Side-chain changes in a minibinder against a TfoX/Sxy family regulator

Target, a TfoX/Sxy family regulator of competence genes from Pseudomonadota: MSRAKGATAAPTKSEPSRERALELAESLHAMGPIEVKRFFGGFGLVMQGVQFAFVMKSTLYLRVDDTTRPEFERIGATPFAYATRVSNVKVASYYQAPVDAMDDPHVLREWAVKAYASAVGAQRPKPAAPRKRRPAQTPT

Starting binder, 82 residues: FEGFTKREVKEIIAELGAIIQEIEDQQNAIRAEAERSGSEADKTYFRQFAEPYRIIHPVLVRDYYKLLARLAEMEAAGVPLN

This is the structural model for those sequences.
């Protein structure tokens, strides 16, 4: 327990995760304008109002979906895990960015583009039943 | 919770309570900002913001209440603080 919650007016410029998030947003600028917004103990990366990543304790986590998760797992990336002395909760919608991707902005961007697509897909409203001939009263 | 002293149980209850409160406060503040803004981008951001904590929050609350029950058992049994 190193830091009092919420009550601090800590300067944003002194937060390592904020600086890291800003650096990453700049390195990913080819995707489009990326906003950095506070996300609890860290900072979210937001493009067109969609959070597709966040930085917490200077570690980058990327949004995943069921189609991309196996790609992350195949290379050894792990889901975001929130832990206390008695709780350990995996959040399978975000994975740590692959370590090798952090060394090469072009590789990171390939992963980040997939993360953005996953995030956009997750927020889409579920459409009504698929469009087909109106269901008949008889069994189909 | 086996293996924790009564003092440790009390400490962890306080820690979880503070974390739970911080999560709820931040969710409420972001929701209020999204409502005040009226922007669809801000409402979308709030939904994305809340998703991970909808997974985390109930587990923390469950463990918080389990520890409260454990403390009540220790109190009824006369367990010393240490």
């Amino acid at each position: 327990m190193s830091r009092a919650k919420g009550a601090t007016a800590a300067p944003t410029k002194s937060e390592p995760s904020r600086e890291r998030a800003l650096e990453l947003a700049e390195s990913l600028h080819a995707m489009g304008p990326i906003e950095v917004k506070r996300f609890f103990g860290g900072f979210g990366l937001v493009m067109q109002g969609v959070q597709f990543a966040f930085v917490m304790k200077s570690t980058l986590y990327l949004r995943v979906d069921d189609t991309t998760r196996p790609e992350f797992e195949r290379i050894g990336a792990t889901p975001f895990a929130y832990a206390t002395r008695v709780s350990n909760v995996k959040v399978a919608s975000y994975y740590q960015a692959p370590v090798d991707a952090m060394d090469d902005p072009h590789v990171l961007r390939e992963w980040a583009v997939k993360a953005y697509a996953s995030a956009v897909g997750a927020q889409r409203p579920k459409p009504a039943a698929p469009r087909k001939r109106r269901p008949a009263q008889t069994p189909t | 919770f086996e293996g924790f002293t009564k003092r440790e149980v009390k400490e962890i209850i306080a820690e979880l309570g503070a974390i739970i409160q911080e999560i709820e406060d931040q969710q409420n503040a972001i929701r209020a900002e999204a409502e005040r803004s009226g922007s669809e981008a801000d409402k979308t951001y709030f939904r994305q913001f809340a998703e991970p904590y909808r997974i985390i929050h109930p587990v923390l609350v469950r463990d918080y209440y389990k520890l409260l029950a454990r403390l009540a058992e220790m109190e009824a049994a006369g367990v010393p603080l240490n």

The site comprised target strands and loops around Phe39, Phe40 and Tyr82 to Ser93, extending to Ala119 and Gln123. Binder helix 1 lay against target Tyr82, Thr84 and Arg85, while helix 2 ran from target Gln123 past Phe39 to Val86. All structures and binding outcomes were computed, not measured. Each variant was compared with its parent, the best design up to that point.

Variant 1. Per the predictions, p.Phe49Thr with p.Leu67Asp appeared to compromise binding. In helix 2, Thr49 kept the contact with target Phe39 but not Phe40, and Asp67 gave up leucine's packing against target Val86. Binder Glu11 also lost its salt bridge to target Arg85. Reduced hydrophobic contact was a plausible cause, although the changes were not separated.

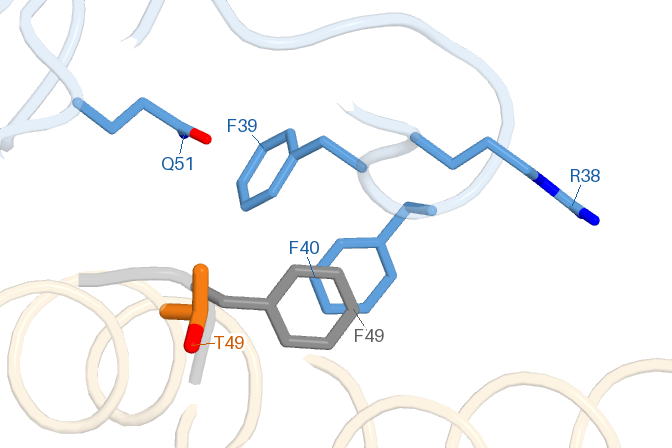
p.Phe49Thr near target Phe39 and Phe40, with the old side chain gray, the new one orange and target residues blue. Here and below, any dashes link polar atoms that lie close in one sampled model; the text follows the consensus of the predictions, so the two can differ.

Variant 2. Given p.Phe1Met and p.Gln48Lys, the model expected greatly diminished binding. N-terminal Phe1 had rested on target Val86, and Gln48 in helix 2 had hydrogen-bonded to the backbone of target Ala119. The variant could not be placed reliably, leaving the cause unresolved.

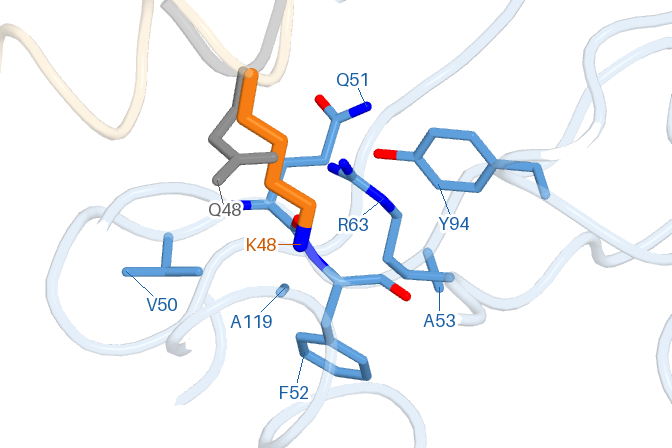
p.Gln48Lys, overlaid on the parent's pose, near target Gln51, Arg63 and Ala119.

Variant 3. For this binder, p.Tyr45Leu was predicted to hinder binding severely. Tyr45 in helix 2 had packed against target Lys37, Val46 and Gln51 and hydrogen-bonded to the backbone of target Arg38. No dependable pose emerged. Leucine lacks both ring and hydroxyl, on which this parent may have relied.

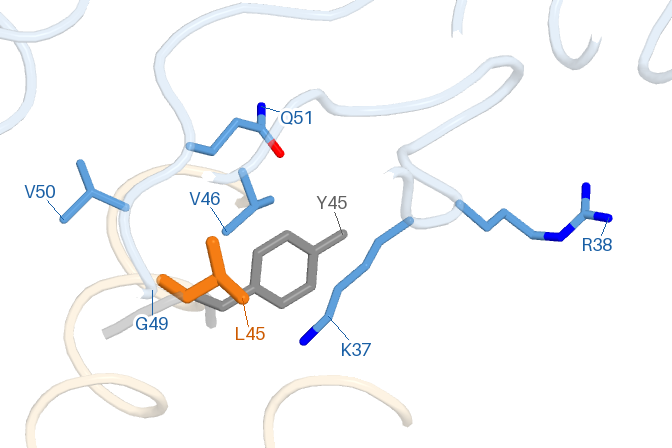
p.Tyr45Leu beside target Lys37, Arg38 and Val46.

Variant 4. Incorporating p.Glu11Leu sharply reduced predicted affinity. Glu11 in helix 1 had formed a salt bridge with target Arg85, which the uncharged leucine only grazed. This suggested that the position needed a negative charge.

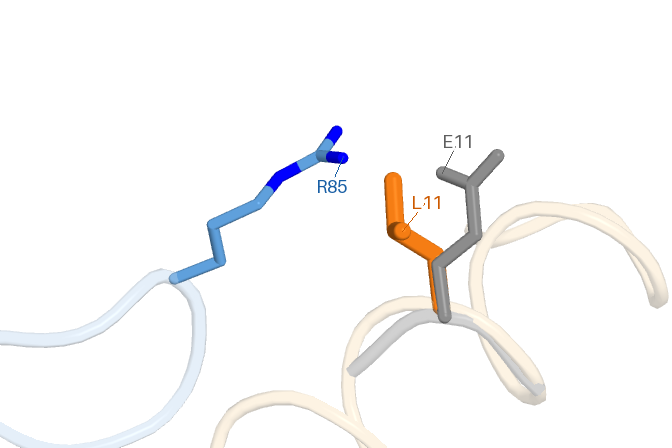
p.Glu11Leu beside target Arg85, with the parent overlaid on the variant's pose.

Variant 5. With p.Phe4Thr and p.Tyr45Gln, modelled interaction with the target was strongly disfavoured. Thr4, in the N-terminal loop, lost phenylalanine's contact with target Val86. Gln45 hydrogen-bonded to the backbone of target Gly49 but no longer packed against target Lys37, Val46 or Gln51. Either loss of aromatic surface could have been responsible.

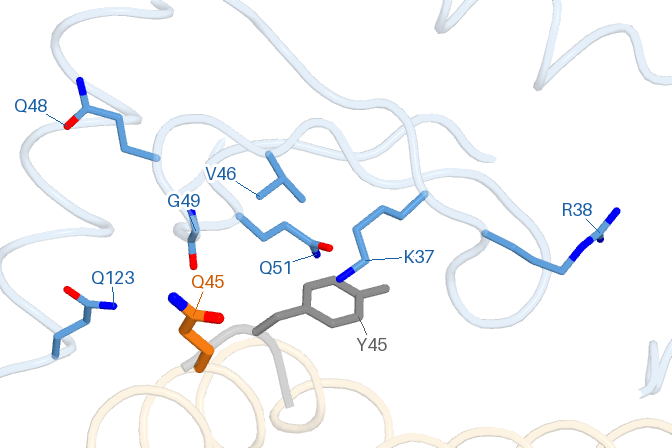
p.Tyr45Gln near target Lys37, Val46 and Gly49.

Variant 6. In the calculations, p.Phe4Ile with p.Tyr45Phe appeared to weaken binding greatly, and the binder's placement became uncertain. Phe45 retained the ring but lacked the hydroxyl that could reach the backbone of target Arg38. Ile4 might also have fitted target Val86 less well, so the hydroxyl's role was not isolated.

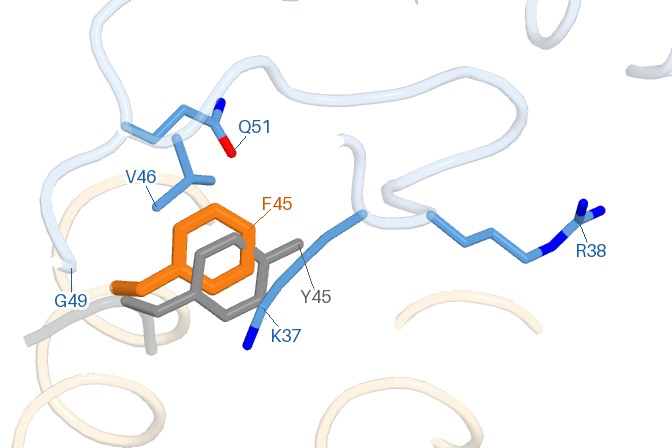
p.Tyr45Phe beside target Lys37, Arg38 and Val46.

Variant 7. Given p.Gln48Ile, the model expected essentially unaltered binding. The hydrogen bond to target Ala119 gave way to packing against target Gln51 and Gln123, and binder Glu51 gained a salt bridge with target Arg63. The new contacts may have offset the loss, and the parent was retained.

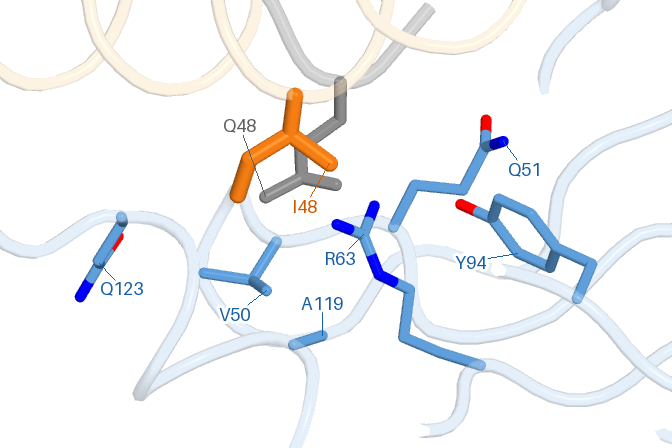
p.Gln48Ile among target Gln51, Ala119 and Gln123.

Variant 8. For this binder, p.Gln26Lys with p.Val59Trp was predicted to hinder binding markedly. Lys26 in helix 1 still met target Phe40, and Trp59 in helix 2 still met target Val89. However, binder Phe49 lost target Phe40, and binder Gln48 lost its bond to target Ala119. The added charge or bulk may have disturbed the fit.

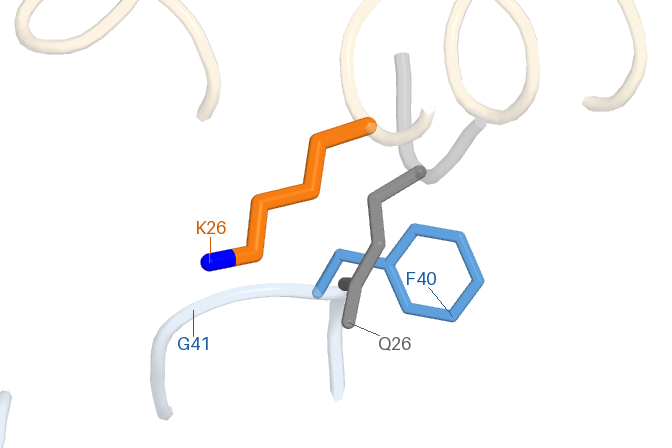
p.Gln26Lys beside target Phe40 and Gly41.

Variant 9. Incorporating p.Ile19Asp boosted predicted affinity. Ile19 in helix 1 had packed against target Tyr82, whereas Asp19 hydrogen-bonded to it, and binder Asp63 gained contact with target Val86. A carboxylate is a good acceptor for a tyrosine hydroxyl, which probably explained the gain. This variant became the parent.

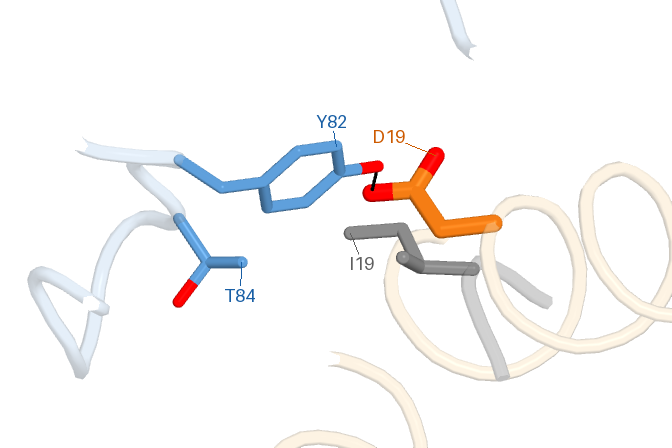
p.Ile19Asp beside target Tyr82 and Thr84.

Variant 10. Under p.Glu51Gln, modelled interaction was largely unaffected. Glu51 in helix 2 formed a salt bridge with target Arg63 in the new parent, whereas the neutral amide made only marginal contact. This ion pair apparently contributed little, and the change was not kept.

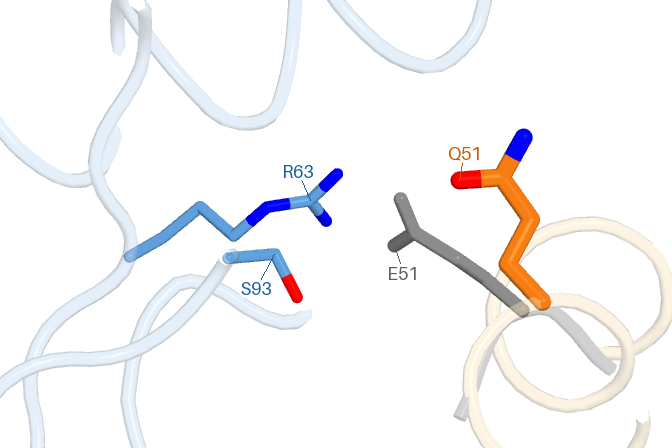
p.Glu51Gln near target Arg63 and Ser93.

Variant 11. Per the predictions, p.Gln48Ala appeared to be neutral. Gln48 had packed against target Gln51 and Gln123 and hydrogen-bonded to target Arg63 and the Ala119 backbone, while alanine scarcely reached the target. Those contacts thus seemed dispensable here, though the parent stood.

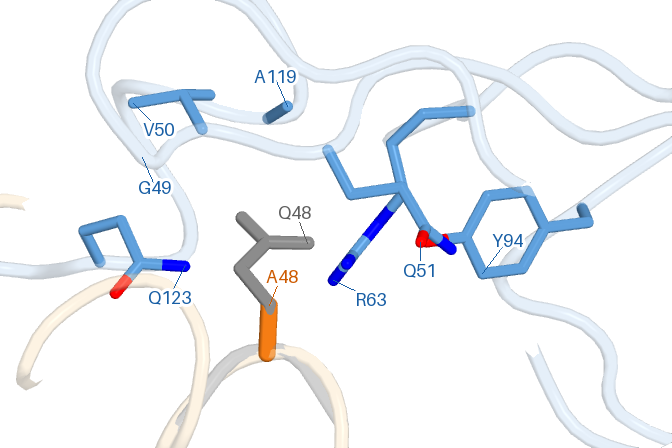
p.Gln48Ala among target Gln51, Arg63, Ala119 and Gln123.

Variant 12. Given p.Glu22Asp and p.Ala29Gly, the model expected similar binding. In helix 1, the shorter Asp22 preserved the salt bridge with target Arg38, and position 29 had no consistent target contact before or after. Neither change was carried forward.

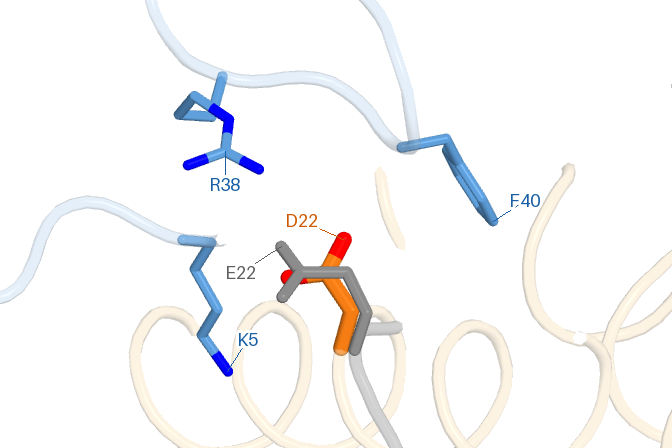
p.Glu22Asp near target Arg38 and Phe40.

Variant 13. For this binder, p.Tyr45Leu with p.Tyr53Ala was predicted to help binding. Leu45 kept the packing against target Lys37 and Val46 without the hydrogen bonds to target Arg38 and Gly49. In helix 2, Ala53 packed against target Phe40, which Tyr53 had only brushed, and binder Pro52 gained target Val91. Removing bulk may have let the helix settle closer. Leu45 had fared badly in variant 3, so its effect seemed to depend on Ala53, Asp19 or both. This variant became the parent.

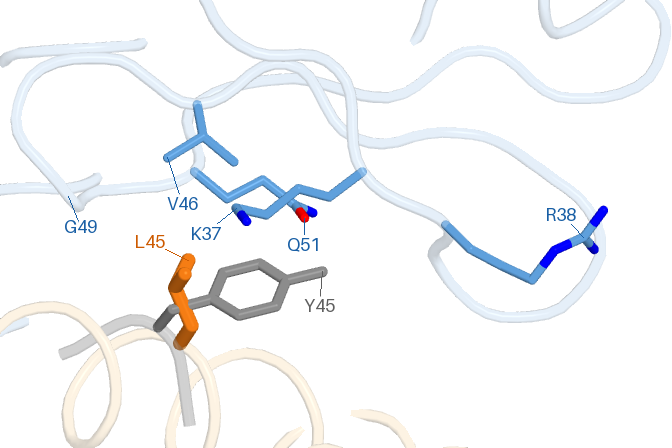
p.Tyr45Leu beside target Lys37, Val46 and Gly49.

Variant 14. Incorporating p.Arg47Pro greatly reduced predicted affinity. Arg47 had only skimmed target Gln123, and proline made no lasting contact. Nearby, binder Thr44 lost target Gln123, and binder Gln48 lost target Val50 and Gln51. Proline cannot donate a backbone hydrogen bond and may have distorted helix 2.

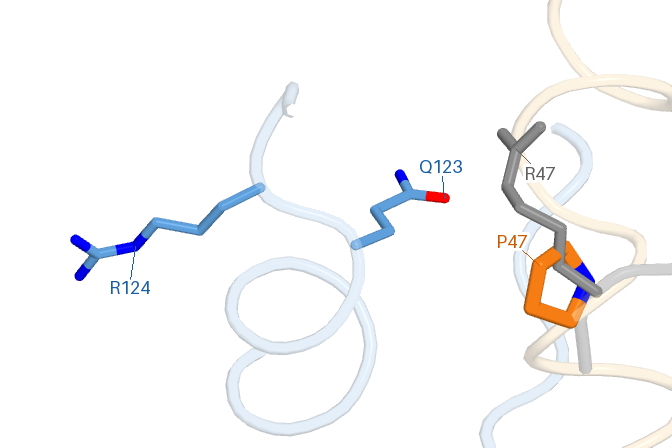
p.Arg47Pro near target Gln123 and Arg124.

Variant 15. Under p.Thr44Lys, modelled interaction was disfavoured. Like threonine, Lys44 in helix 2 packed against target Gln123, and its backbone added a hydrogen bond to that residue. The contacts did not explain the decline.

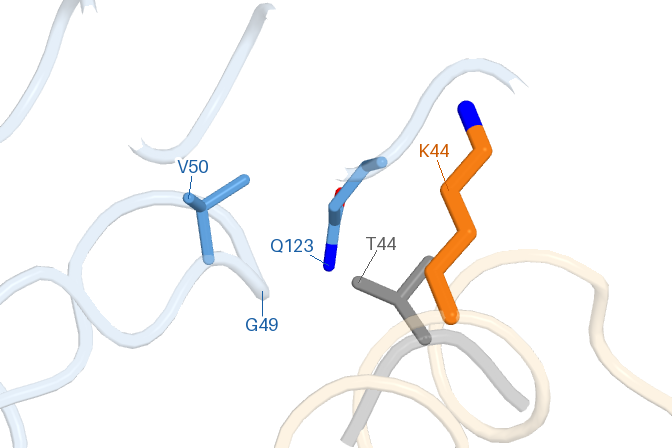
p.Thr44Lys near target Val50 and Gln123.

Variant 16. In the calculations, p.Gln48Glu appeared to compromise binding severely. Gln48 had packed against target Val50 and Gln51 and hydrogen-bonded to the latter's backbone. Glu48 instead hydrogen-bonded to target Gln123 and paired with target Arg63, which binder Glu51 lost. Binder Phe49 and Pro52 both left target Phe40, suggesting that the new ion pair came at the expense of hydrophobic packing.

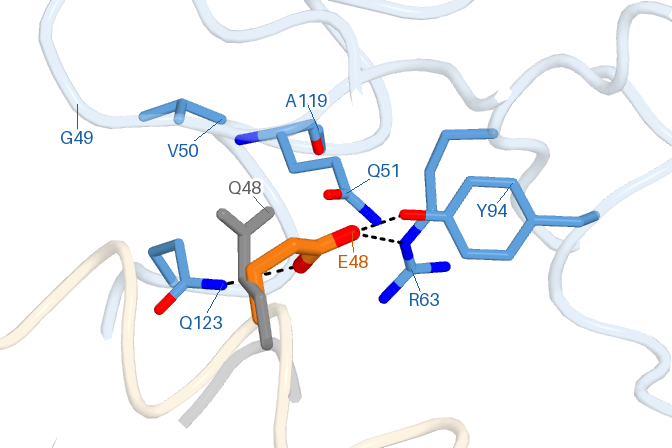
p.Gln48Glu among target Gln51, Arg63 and Gln123.

Variant 17. Given p.Arg47Lys and p.Leu60Val, the model expected much weaker binding. Lys47 had no stable target contact, and Val60 in helix 2 hardly reached target Tyr82, against which leucine had packed. The binder shifted, losing contacts from its Pro52, Ala53 and Leu67 to target Val91, Phe40 and Val86, respectively. Shortening residue 60 was a plausible but unisolated cause.

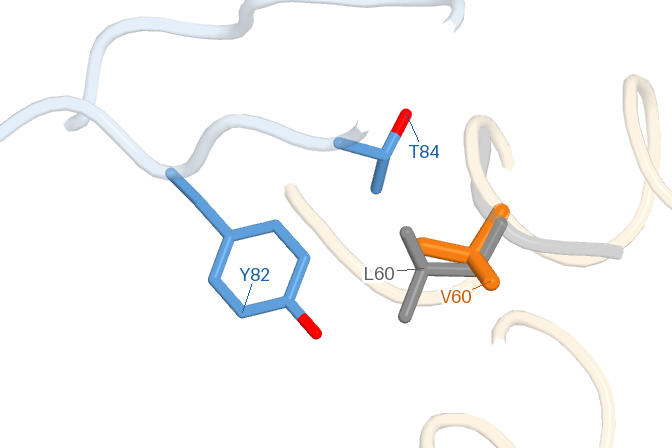
p.Leu60Val beside target Tyr82 and Thr84.

Variant 18. For this binder, p.Gln48Phe was predicted to hinder binding strongly. The ring packed against target Val50, Arg63, Ala119, Ala122 and Gln123, but the bond to the target Gln51 backbone disappeared, and binder Pro52 and Ala53 lost target Phe40. Since alanine and isoleucine had been tolerated in earlier parents, the larger ring may have levered helix 2 out of place.

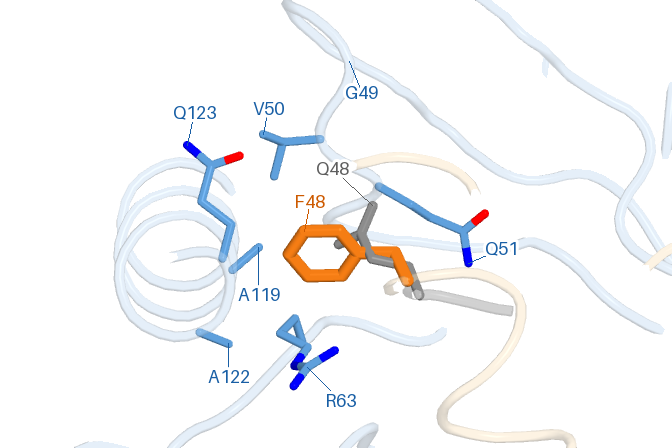
p.Gln48Phe among target Val50, Arg63, Ala119 and Gln123.

The best design was variant 13, which carried p.Ile19Asp, p.Tyr45Leu and p.Tyr53Ala. It had a confidently modelled interface and was predicted to bind far better than the starting binder.

Final binder: FEGFTKREVKEIIAELGADIQEIEDQQNAIRAEAERSGSEADKTLFRQFAEPARIIHPVLVRDYYKLLARLAEMEAAGVPLN

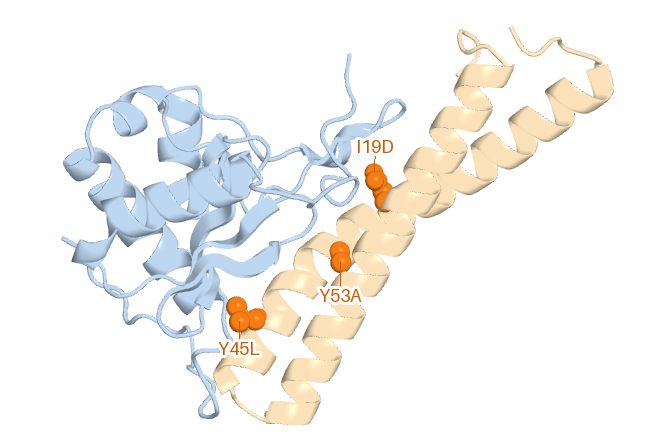
The final complex, with the target pale blue, the binder pale orange and side chains differing from the start as orange spheres.

Overall, the predictions favoured a binder with close hydrophobic packing around target Phe39 and Phe40, supplied by Phe49, Pro52, Ala53 and Ile56. They also favoured acidic side chains at binder positions 11 and 19, facing target Arg85 and Tyr82. Binder Phe4, Leu60 and Leu67 provided nonpolar cover for target Val86 and Tyr82, although these positions were changed only in combination. Leucine at 45 was favoured only alongside Asp19 and Ala53. Position 48 suited an uncharged side chain of modest size, while the charge at 51 seemed optional. The predictions argued against glutamate or phenylalanine at 48, proline at 47, lysine at 44, and new contacts gained at the cost of packing against target Phe40.